Engineer: The target is a putative phage-associated protein from Butyricimonas faecihominis.

Target sequence: MKSEAIALANYFVDLAKRDNKPLRQWGLMKRVYITYGFYLALYDKSILDPTVDRVEAWDKGPVITTVQEQFKYYKGDITGKASIGDETPELTDNSVKAVADMVWKRYTGYTDQQLVDLLHREGTPWSLCYRKGANATIPDLYTKTYYLKIVENLRARKANEQ

Starting minibinder: MDKRDRQKLLFLMLALVLEAARRNGMSVEEAIEEVEKDPGDYAKEVFKRNGIDEGTADELIELVEERFSDMKQSLRNLWNTPVKH

Predicted structure:
Amino acid sequence: MKSEAIALANYFVDLAKRDNKPLRQWGLMKRVYITYGFYLALYDKSILDPTVDRVEAWDKGPVITTVQEQFKYYKGDITGKASIGDETPELTDNSVKAVADMVWKRYTGYTDQQLVDLLHREGTPWSLCYRKGANATIPDLYTKTYYLKIVENLRARKANEQ
Amino acid sequence: MDKRDRQKLLFLMLALVLEAARRNGMSVEEAIEEVEKDPGDYAKEVFKRNGIDEGTADELIELVEERFSDMKQSLRNLWNTPVKH
């Protein structure tokens, strides 16, 4: 299995505990999706396995279905990691960890609603795909293109500030 | 075409251009001119790599071939507008 979705979710649970920061299922979901997007852009590779993971446009934004299945019963703060059988998936790839760390730092001050709003804006992959009730697929190509533009914008902004 | 379909087409054209720029080591402006030489061929390659089903791909390839040249400036505008994220 090459999917890193659950391991990444568990990594964010660890970071939330480290920082004594509350983490709820939708805030977790959006951080995992954003990390998936940046990783596509930076490494031209997916952390997901399309045979088991789906990326869908739901009312509350992008959803990675395997993560949603593991955390959907939390009504409040997430208090523990997801287990698959006897195992608790953990990230082993340093490149995935590095992108996750960047995402955690970049969005640490965002509320869940602010993350939802960010991902609902016109021109986002979600907005291009969303149809009420359809749970429409968000293609990797749309997500990769969107985050590649963000990465290039960030590089250009840093160059101009020097 | 309606606003949403136009936005999707622009986003798709940006995907073609960014892939070309990355693979060929050229600027985005150079890649726009490169893709314009045969937008359908570039679309076919990108759709194949991304698993877009054949029927949908054929329709989108035709749109890209038809509209790339007249949408170039909109594509430049899209690229040059920062995304706040």
């Amino acid at each position: 299995m090459k999917s890193e979705a659950i391991a990444l979710a568990n990594y964010f649970v660890d970071l939330a505990k480290r920082d004594n920061k509350p983490l709820r299922q939708w805030g977790l979901m959006k951080r995992v999706y954003i990390t998936y997007g940046f990783y596509l852009a930076l490494y031209d590779k997916s952390i997901l396995d399309p045979t088991v993971d789906r990326v869908e446009a739901w009312d509350k934004g992008p959803v990675i279905t395997t993560v949603q299945e593991q955390f959907k019963y939390y009504k409040g703060d997430i208090t523990g990691k997801a287990s698959i059988g006897d195992e608790t998936p953990e990230l082993t790839d340093n490149s995935v960890k590095a992108v996750a760390d960047m995402v955690w730092k970049r969005y640490t001050g965002y509320t869940d609603q602010q993350l939802v709003d960010l991902l609902h804006r016109e021109g986002t992959p979600w907005s291009l795909c969303y149809r009420k009730g359809a749970n429409a697929t968000i293609p990797d190509l749309y997500t990769k293109t969107y985050y590649l533009k963000i990465v290039e914008n960030l590089r250009a902004r840093k160059a101009n500030e020097q | 075409m309606d606003k949403r379909d136009r936005q999707k087409l622009l986003f798709l054209m940006l995907a073609l251009v960014l892939e070309a720029a990355r693979r060929n080591g050229m600027s985005v402006e150079e890649a726009i001119e490169e893709v314009e030489k045969d937008p359908g061929d570039y679309a076919k390659e990108v759709f194949k790599r991304n698993g877009i089903d054949e029927g949908t791909a054929d329709e989108l390839i035709e749109l890209v071939e038809e509209r790339f040249s007249d949408m170039k400036q909109s594509l430049r505008n899209l690229w040059n507008t920062p995304v706040k994220h």

Analyst: All the structures and binding outcomes here are computed predictions rather than measurements.

Engineer: What happens with L18W and L78M together? The binder's Leu18 rests against the target's Leu148, and its Leu78 backbone hydrogen-bonds to the target's Lys149.

Analyst: Predicted binding is weaker, so the starting design remains the current lead. Trp18 also reaches the target's Glu152, and Met78 keeps the backbone bond, but the binder's Gln7, Ala15 and Asn50 lose contacts. The bulky indole may shift the first helix, though either substitution could be responsible.

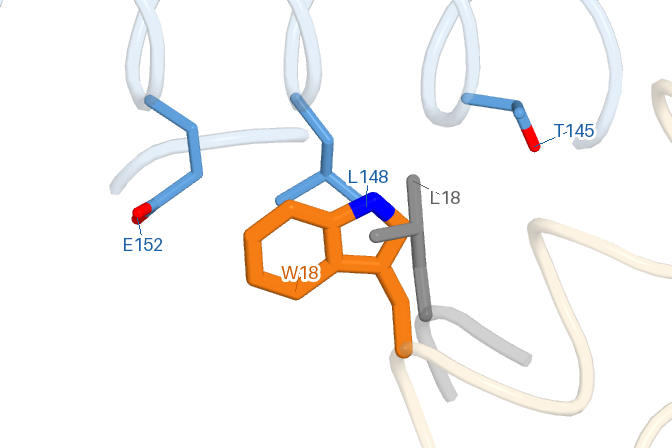
L18W beside the target's Thr145, Leu148 and Glu152, with the old side chain gray, the new one orange and target residues blue. The close-ups each come from a single predicted structure, whose polar contacts are dashed; the text follows the consensus of the predictions, so the two can differ.

Engineer: How about W79D with H85V? Trp79 lies against the target's Lys149 and Glu152. The terminal His85 nestles among target residues including Tyr107, Leu118, Tyr147 and Ile150, with hydrogen bonds to Arg106, Tyr107 and Tyr147.

Analyst: The modelled interaction gets much weaker, and both are dropped. Asp79 only grazes the target's Lys149, while Val85 retains just Arg106 and Ile150. Two rings give way to small side chains, probably costing buried surface, but their shares cannot be separated.

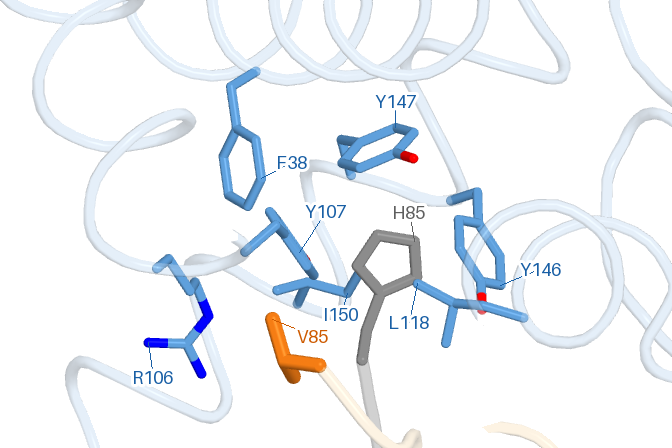
H85V with surrounding target residues, including Arg106, Tyr107, Leu118 and Ile150.

Engineer: And N50D? Asn50, in the binder's third helix, touches the target's Leu141.

Analyst: Predicted binding is about the same, so Asn50 stays. The similarly shaped aspartate still touches that leucine. The binder's Glu19 loses its salt bridge to the target's Lys144, but also leaves the like-charged Asp44, which may compensate.

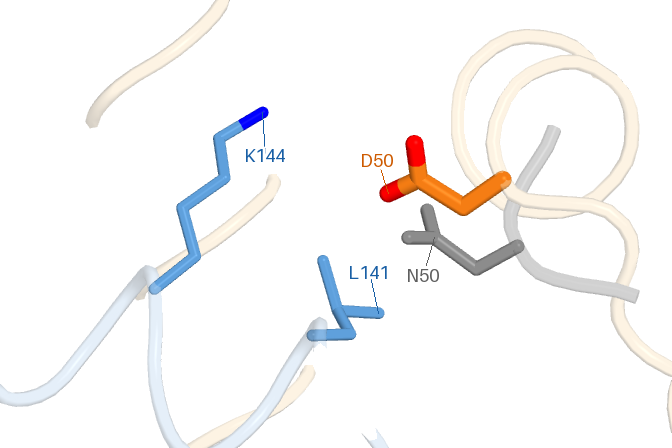
N50D near the target's Leu141 and Lys144.

Engineer: Arg4, early in the binder's first helix, hydrogen-bonds to the target backbone at Ser127, Leu128 and Tyr130. What does R4Q do?

Analyst: The predicted effect is neutral, and the current lead stands. Gln4 keeps only the bond to the target's Leu128, suggesting that neither the positive charge nor the full network is essential.

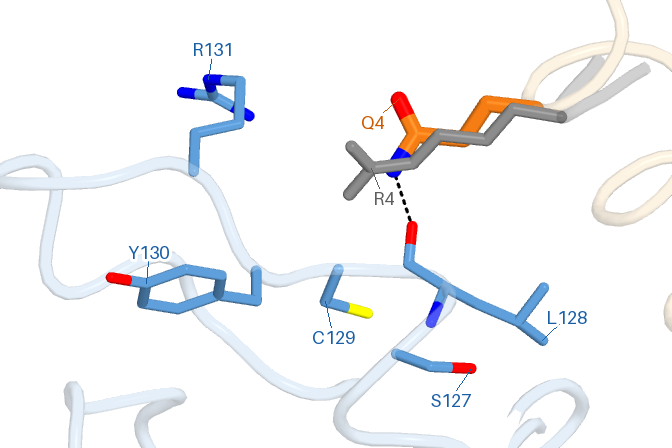
R4Q alongside the target's stretch from Ser127 to Arg131.

Engineer: What about V46A with I52K? Val46 leans on the target's Leu141, which Ile52 brushes from a binder loop.

Analyst: This variant is far less likely to bind, by the model, and is set aside. Ala46 makes no lasting target contact, and Lys52 only skims the target's Asp140. Both remove hydrophobic bulk near that leucine, which could uncover it or loosen the binder's own core.

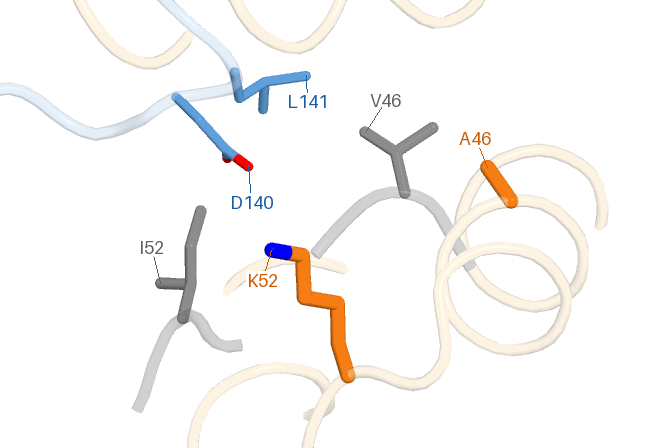
V46A and I52K near the target's Asp140 and Leu141.

Engineer: Back at Arg4, with its bonds to the target backbone, how does R4K fare?

Analyst: The modelled interaction is essentially unchanged, so arginine stays. Lys4 bonds to the backbone of the target's Ser127 and Tyr130 and lies along Leu128. Taken with the glutamine result, this suggests that various long hydrogen-bond donors can serve.

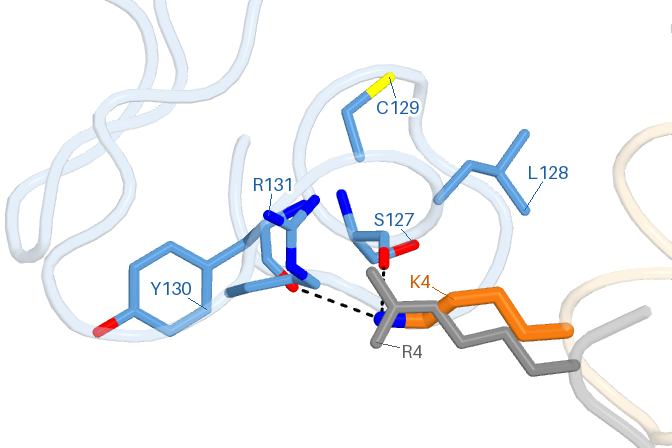
R4K next to the target's Ser127, Leu128 and Tyr130.

Engineer: Next is E19S with H85L. Glu19 forms a salt bridge with the target's Lys144 but sits near Asp44, and His85 occupies the pocket around the target's Tyr107.

Analyst: Predicted binding hardly moves, and neither is kept. Ser19 loses touch with the target, shedding attraction and repulsion alike, while the binder's Arg49 pairs with the target's Asp44. Leu85 contacts the target's Tyr107, Leu118 and Ile150. Hydrophobic filling may replace histidine's hydrogen bonds, unless the two substitutions simply offset each other.

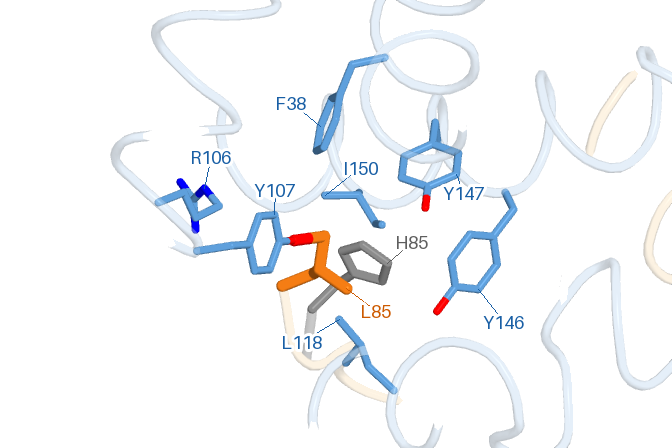
H85L among target residues including Tyr107, Leu118, Tyr147 and Ile150.

Engineer: And A15V? The binder's Ala15 faces the target's Leu141 and Thr145.

Analyst: That is predicted to impair binding, so alanine stays. Val15 touches the same residues, and the contacts offer no explanation. Perhaps the space is too tight for a branched side chain, and valine also suits helices less well than alanine.

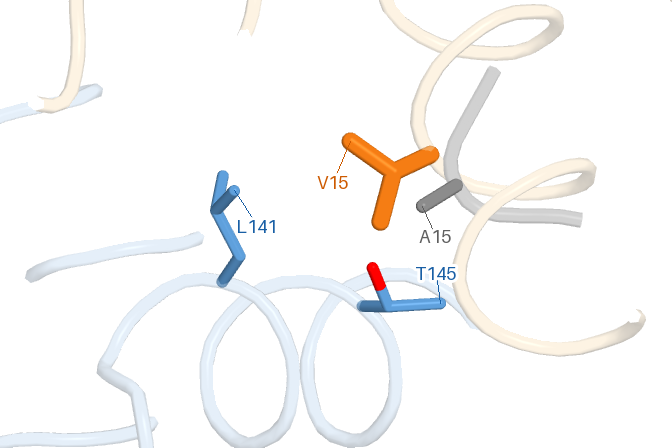
A15V facing the target's Leu141 and Thr145.

Engineer: What comes of V64I? Val64 is in the binder's fourth helix and has no consistent contact with the target.

Analyst: Predicted binding is stronger, and this variant becomes the current lead. Ile64 stays out of the interface too. Elsewhere, the binder's Leu18 reaches the target's Glu152 and its Arg23 pairs with Asp44, although its Lys3 loses a salt bridge to Glu122. The extra carbon may adjust how the binder's helices fit together, but that is only an inference.

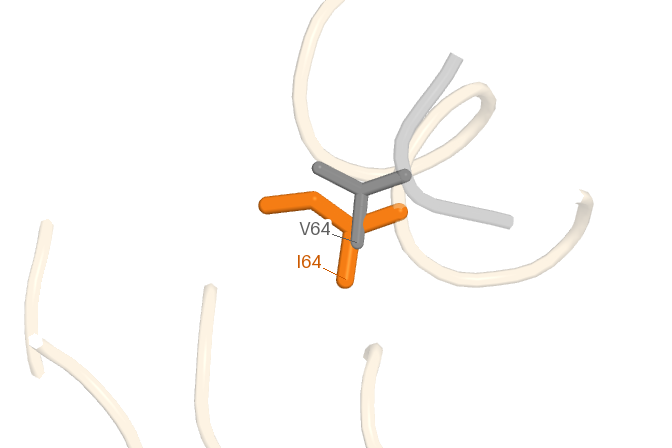
V64I, with no target residue close enough to be drawn.

Engineer: On that background, what about F11L with K84P? Phe11 contacts the target's Leu128, Tyr142, Thr145 and Tyr146. Lys84, in the binder's tail, makes a backbone hydrogen bond with the target's Arg121.

Analyst: The modelled interaction gets much stronger, and both enter the current lead. Leu11 keeps the target's Tyr142 and Thr145, while Pro84 rests against Arg121 without the hydrogen bond. The binder's Lys3 regains the target's Glu122, its Gln7 meets Leu128 and its Lys8 meets Tyr142. The smaller leucine may let the helix seat better, and proline may stiffen the tail, but neither can be credited alone.

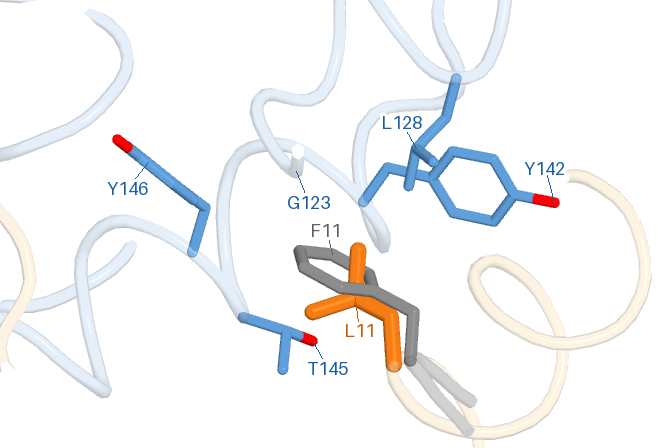
F11L with the target's Gly123, Leu128, Tyr142, Thr145 and Tyr146.

Engineer: How do K8A and L12F fare together? Lys8 now lies across the target's Leu128 and Tyr142, and Leu12 touches Leu141 and Tyr142.

Analyst: The predicted effect is strongly negative, so both are discarded. Ala8 loses the target's Leu128, and Phe12 loses Tyr142. Lysine's long hydrocarbon stem probably helps cover this hydrophobic patch, and a rigid ring may fit it less well than leucine. Either could account for the drop.

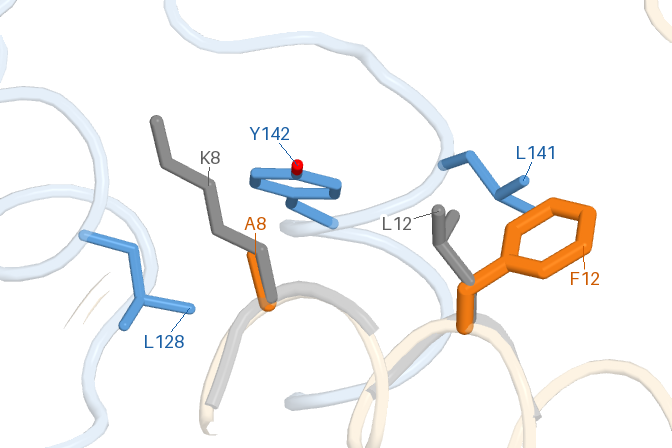
K8A and L12F beside the target's Leu128, Leu141 and Tyr142.

Engineer: What about L14K? The binder's Leu14 sits against the target's Thr145 and Lys149.

Analyst: Predicted binding is far weaker, and leucine stays. Lys14 scarcely reaches the target's Thr145. The binder's Leu78 and Thr81 lose their backbone hydrogen bonds to the target's Lys149, though its Trp79 gains one. A positive charge here plausibly disturbs that lysine, which helps hold the binder's fourth helix and tail.

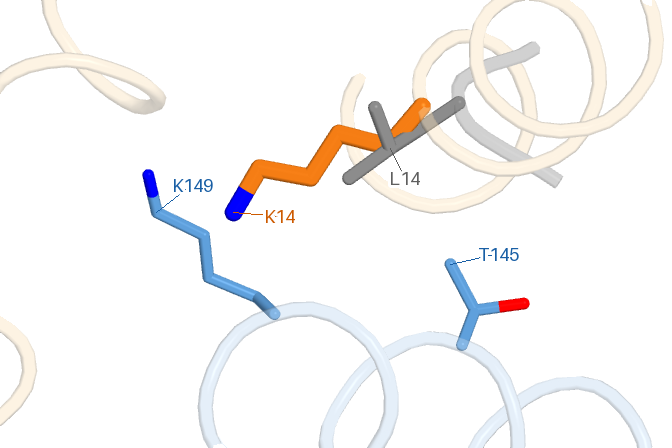
L14K near the target's Thr145 and Lys149.

Engineer: And L14F with L18V? Leu14 has those same partners, and Leu18 touches the target's Leu148 and Glu152.

Analyst: The pair is less likely to bind, by the model, so the current lead holds. Phe14 preserves the leucine's contacts, but Val18 no longer reaches the target's Glu152, and the binder's Trp79 loses its close fit against Lys149. Crowding by the ring or valine's shorter reach could be the cause.

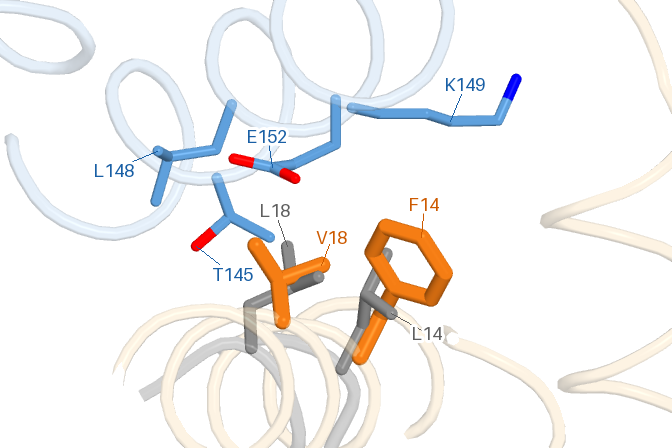
L14F and L18V with the target's Thr145, Leu148, Lys149 and Glu152.

Engineer: What if L14K comes with N50H? Leu14 adjoins the target's Thr145 and Lys149, while Asn50 touches Leu141 and now hydrogen-bonds to Lys144.

Analyst: The modelled interaction weakens sharply, and neither is carried forward. His50 keeps the target's Leu141 but loses the bond to Lys144. Lys14 does contact the target's Thr145 and Lys149 here, yet the binder's Leu78 and Thr81 again lose their bonds. L14K alone already gives a large predicted loss, so histidine's role is unclear.

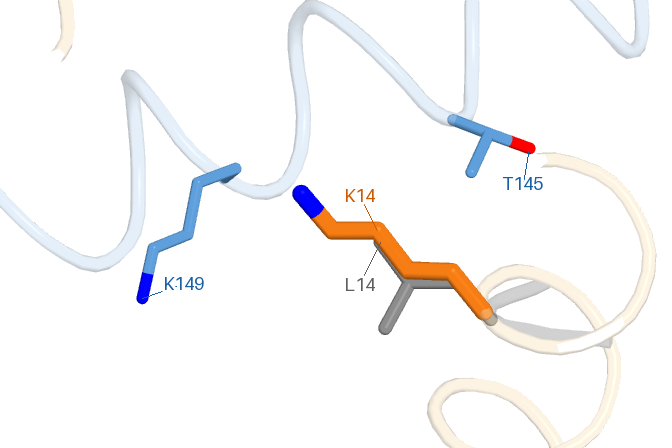
L14K, from the variant also carrying N50H, beside the target's Thr145 and Lys149.

Engineer: How does L14M do in that spot by the target's Thr145 and Lys149?

Analyst: It is predicted to improve binding and joins the current lead. Met14 contacts only the target's Thr145, and the binder's Trp79 gains a backbone hydrogen bond with Asn153. Uncharged, unbranched and flexible, methionine may cover the threonine while leaving the target's Lys149 room for its other partners.

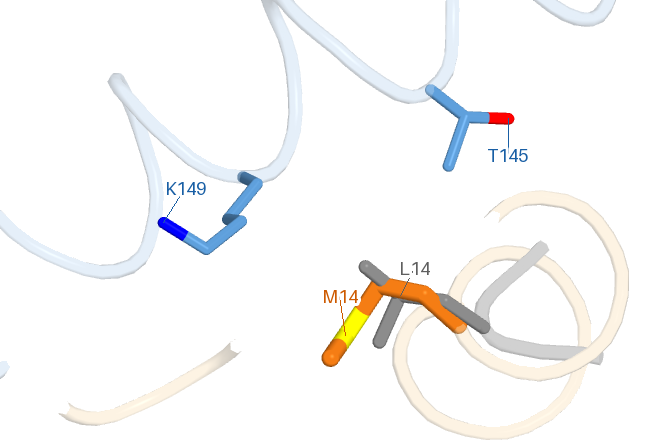
L14M next to the target's Thr145 and Lys149.

Engineer: Which design is best overall?

Analyst: The one carrying F11L, L14M, V64I and K84P. Its predicted binding is much stronger than the starting design's, and its interface is modelled with confidence.

Final sequence: MDKRDRQKLLLLMMALVLEAARRNGMSVEEAIEEVEKDPGDYAKEVFKRNGIDEGTADELIELIEERFSDMKQSLRNLWNTPVPH

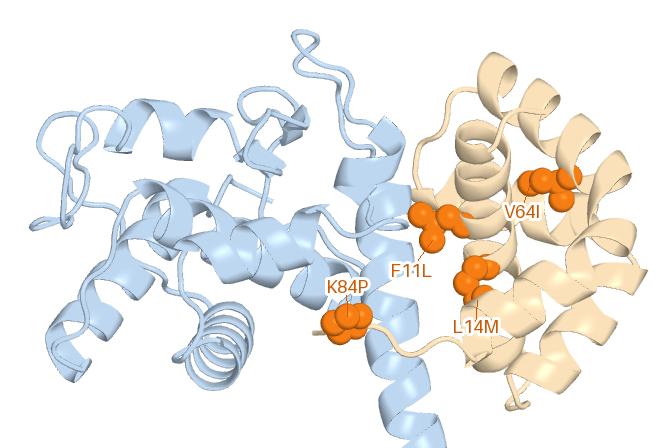
The whole final complex, with the target pale blue, the binder pale orange and side chains that differ from the start as orange spheres.

Engineer: So what does this target want from a binder?

Analyst: The predictions favor a first helix that lays moderately sized hydrophobic side chains along the target's Leu141, Tyr142, Thr145 and Leu148. On the binder, that means Leu11, Leu12, a flexible Met14, a small Ala15 and Leu18, with the stem of Lys8 covering the target's Leu128. Binder position 4 accepts arginine, lysine or glutamine.

They also favor backbone bonds from the binder's Leu78 and Thr81 to the target's Lys149, with the large Trp79 alongside. In the binder's tail, Pro84 meets the target's Arg121, and position 85 appears to accept histidine or leucine. Away from the interface, isoleucine is preferred to valine at binder position 64.

The clearest things to avoid, by the model, are lysine at binder position 14 and valine at 15. Bulky rings at 12, 14 or 18, shorter side chains at 8 or 18, and loss of bulk or hydrophobicity at 46, 52, 79 or 85 are also suspect, though that evidence comes only from paired substitutions.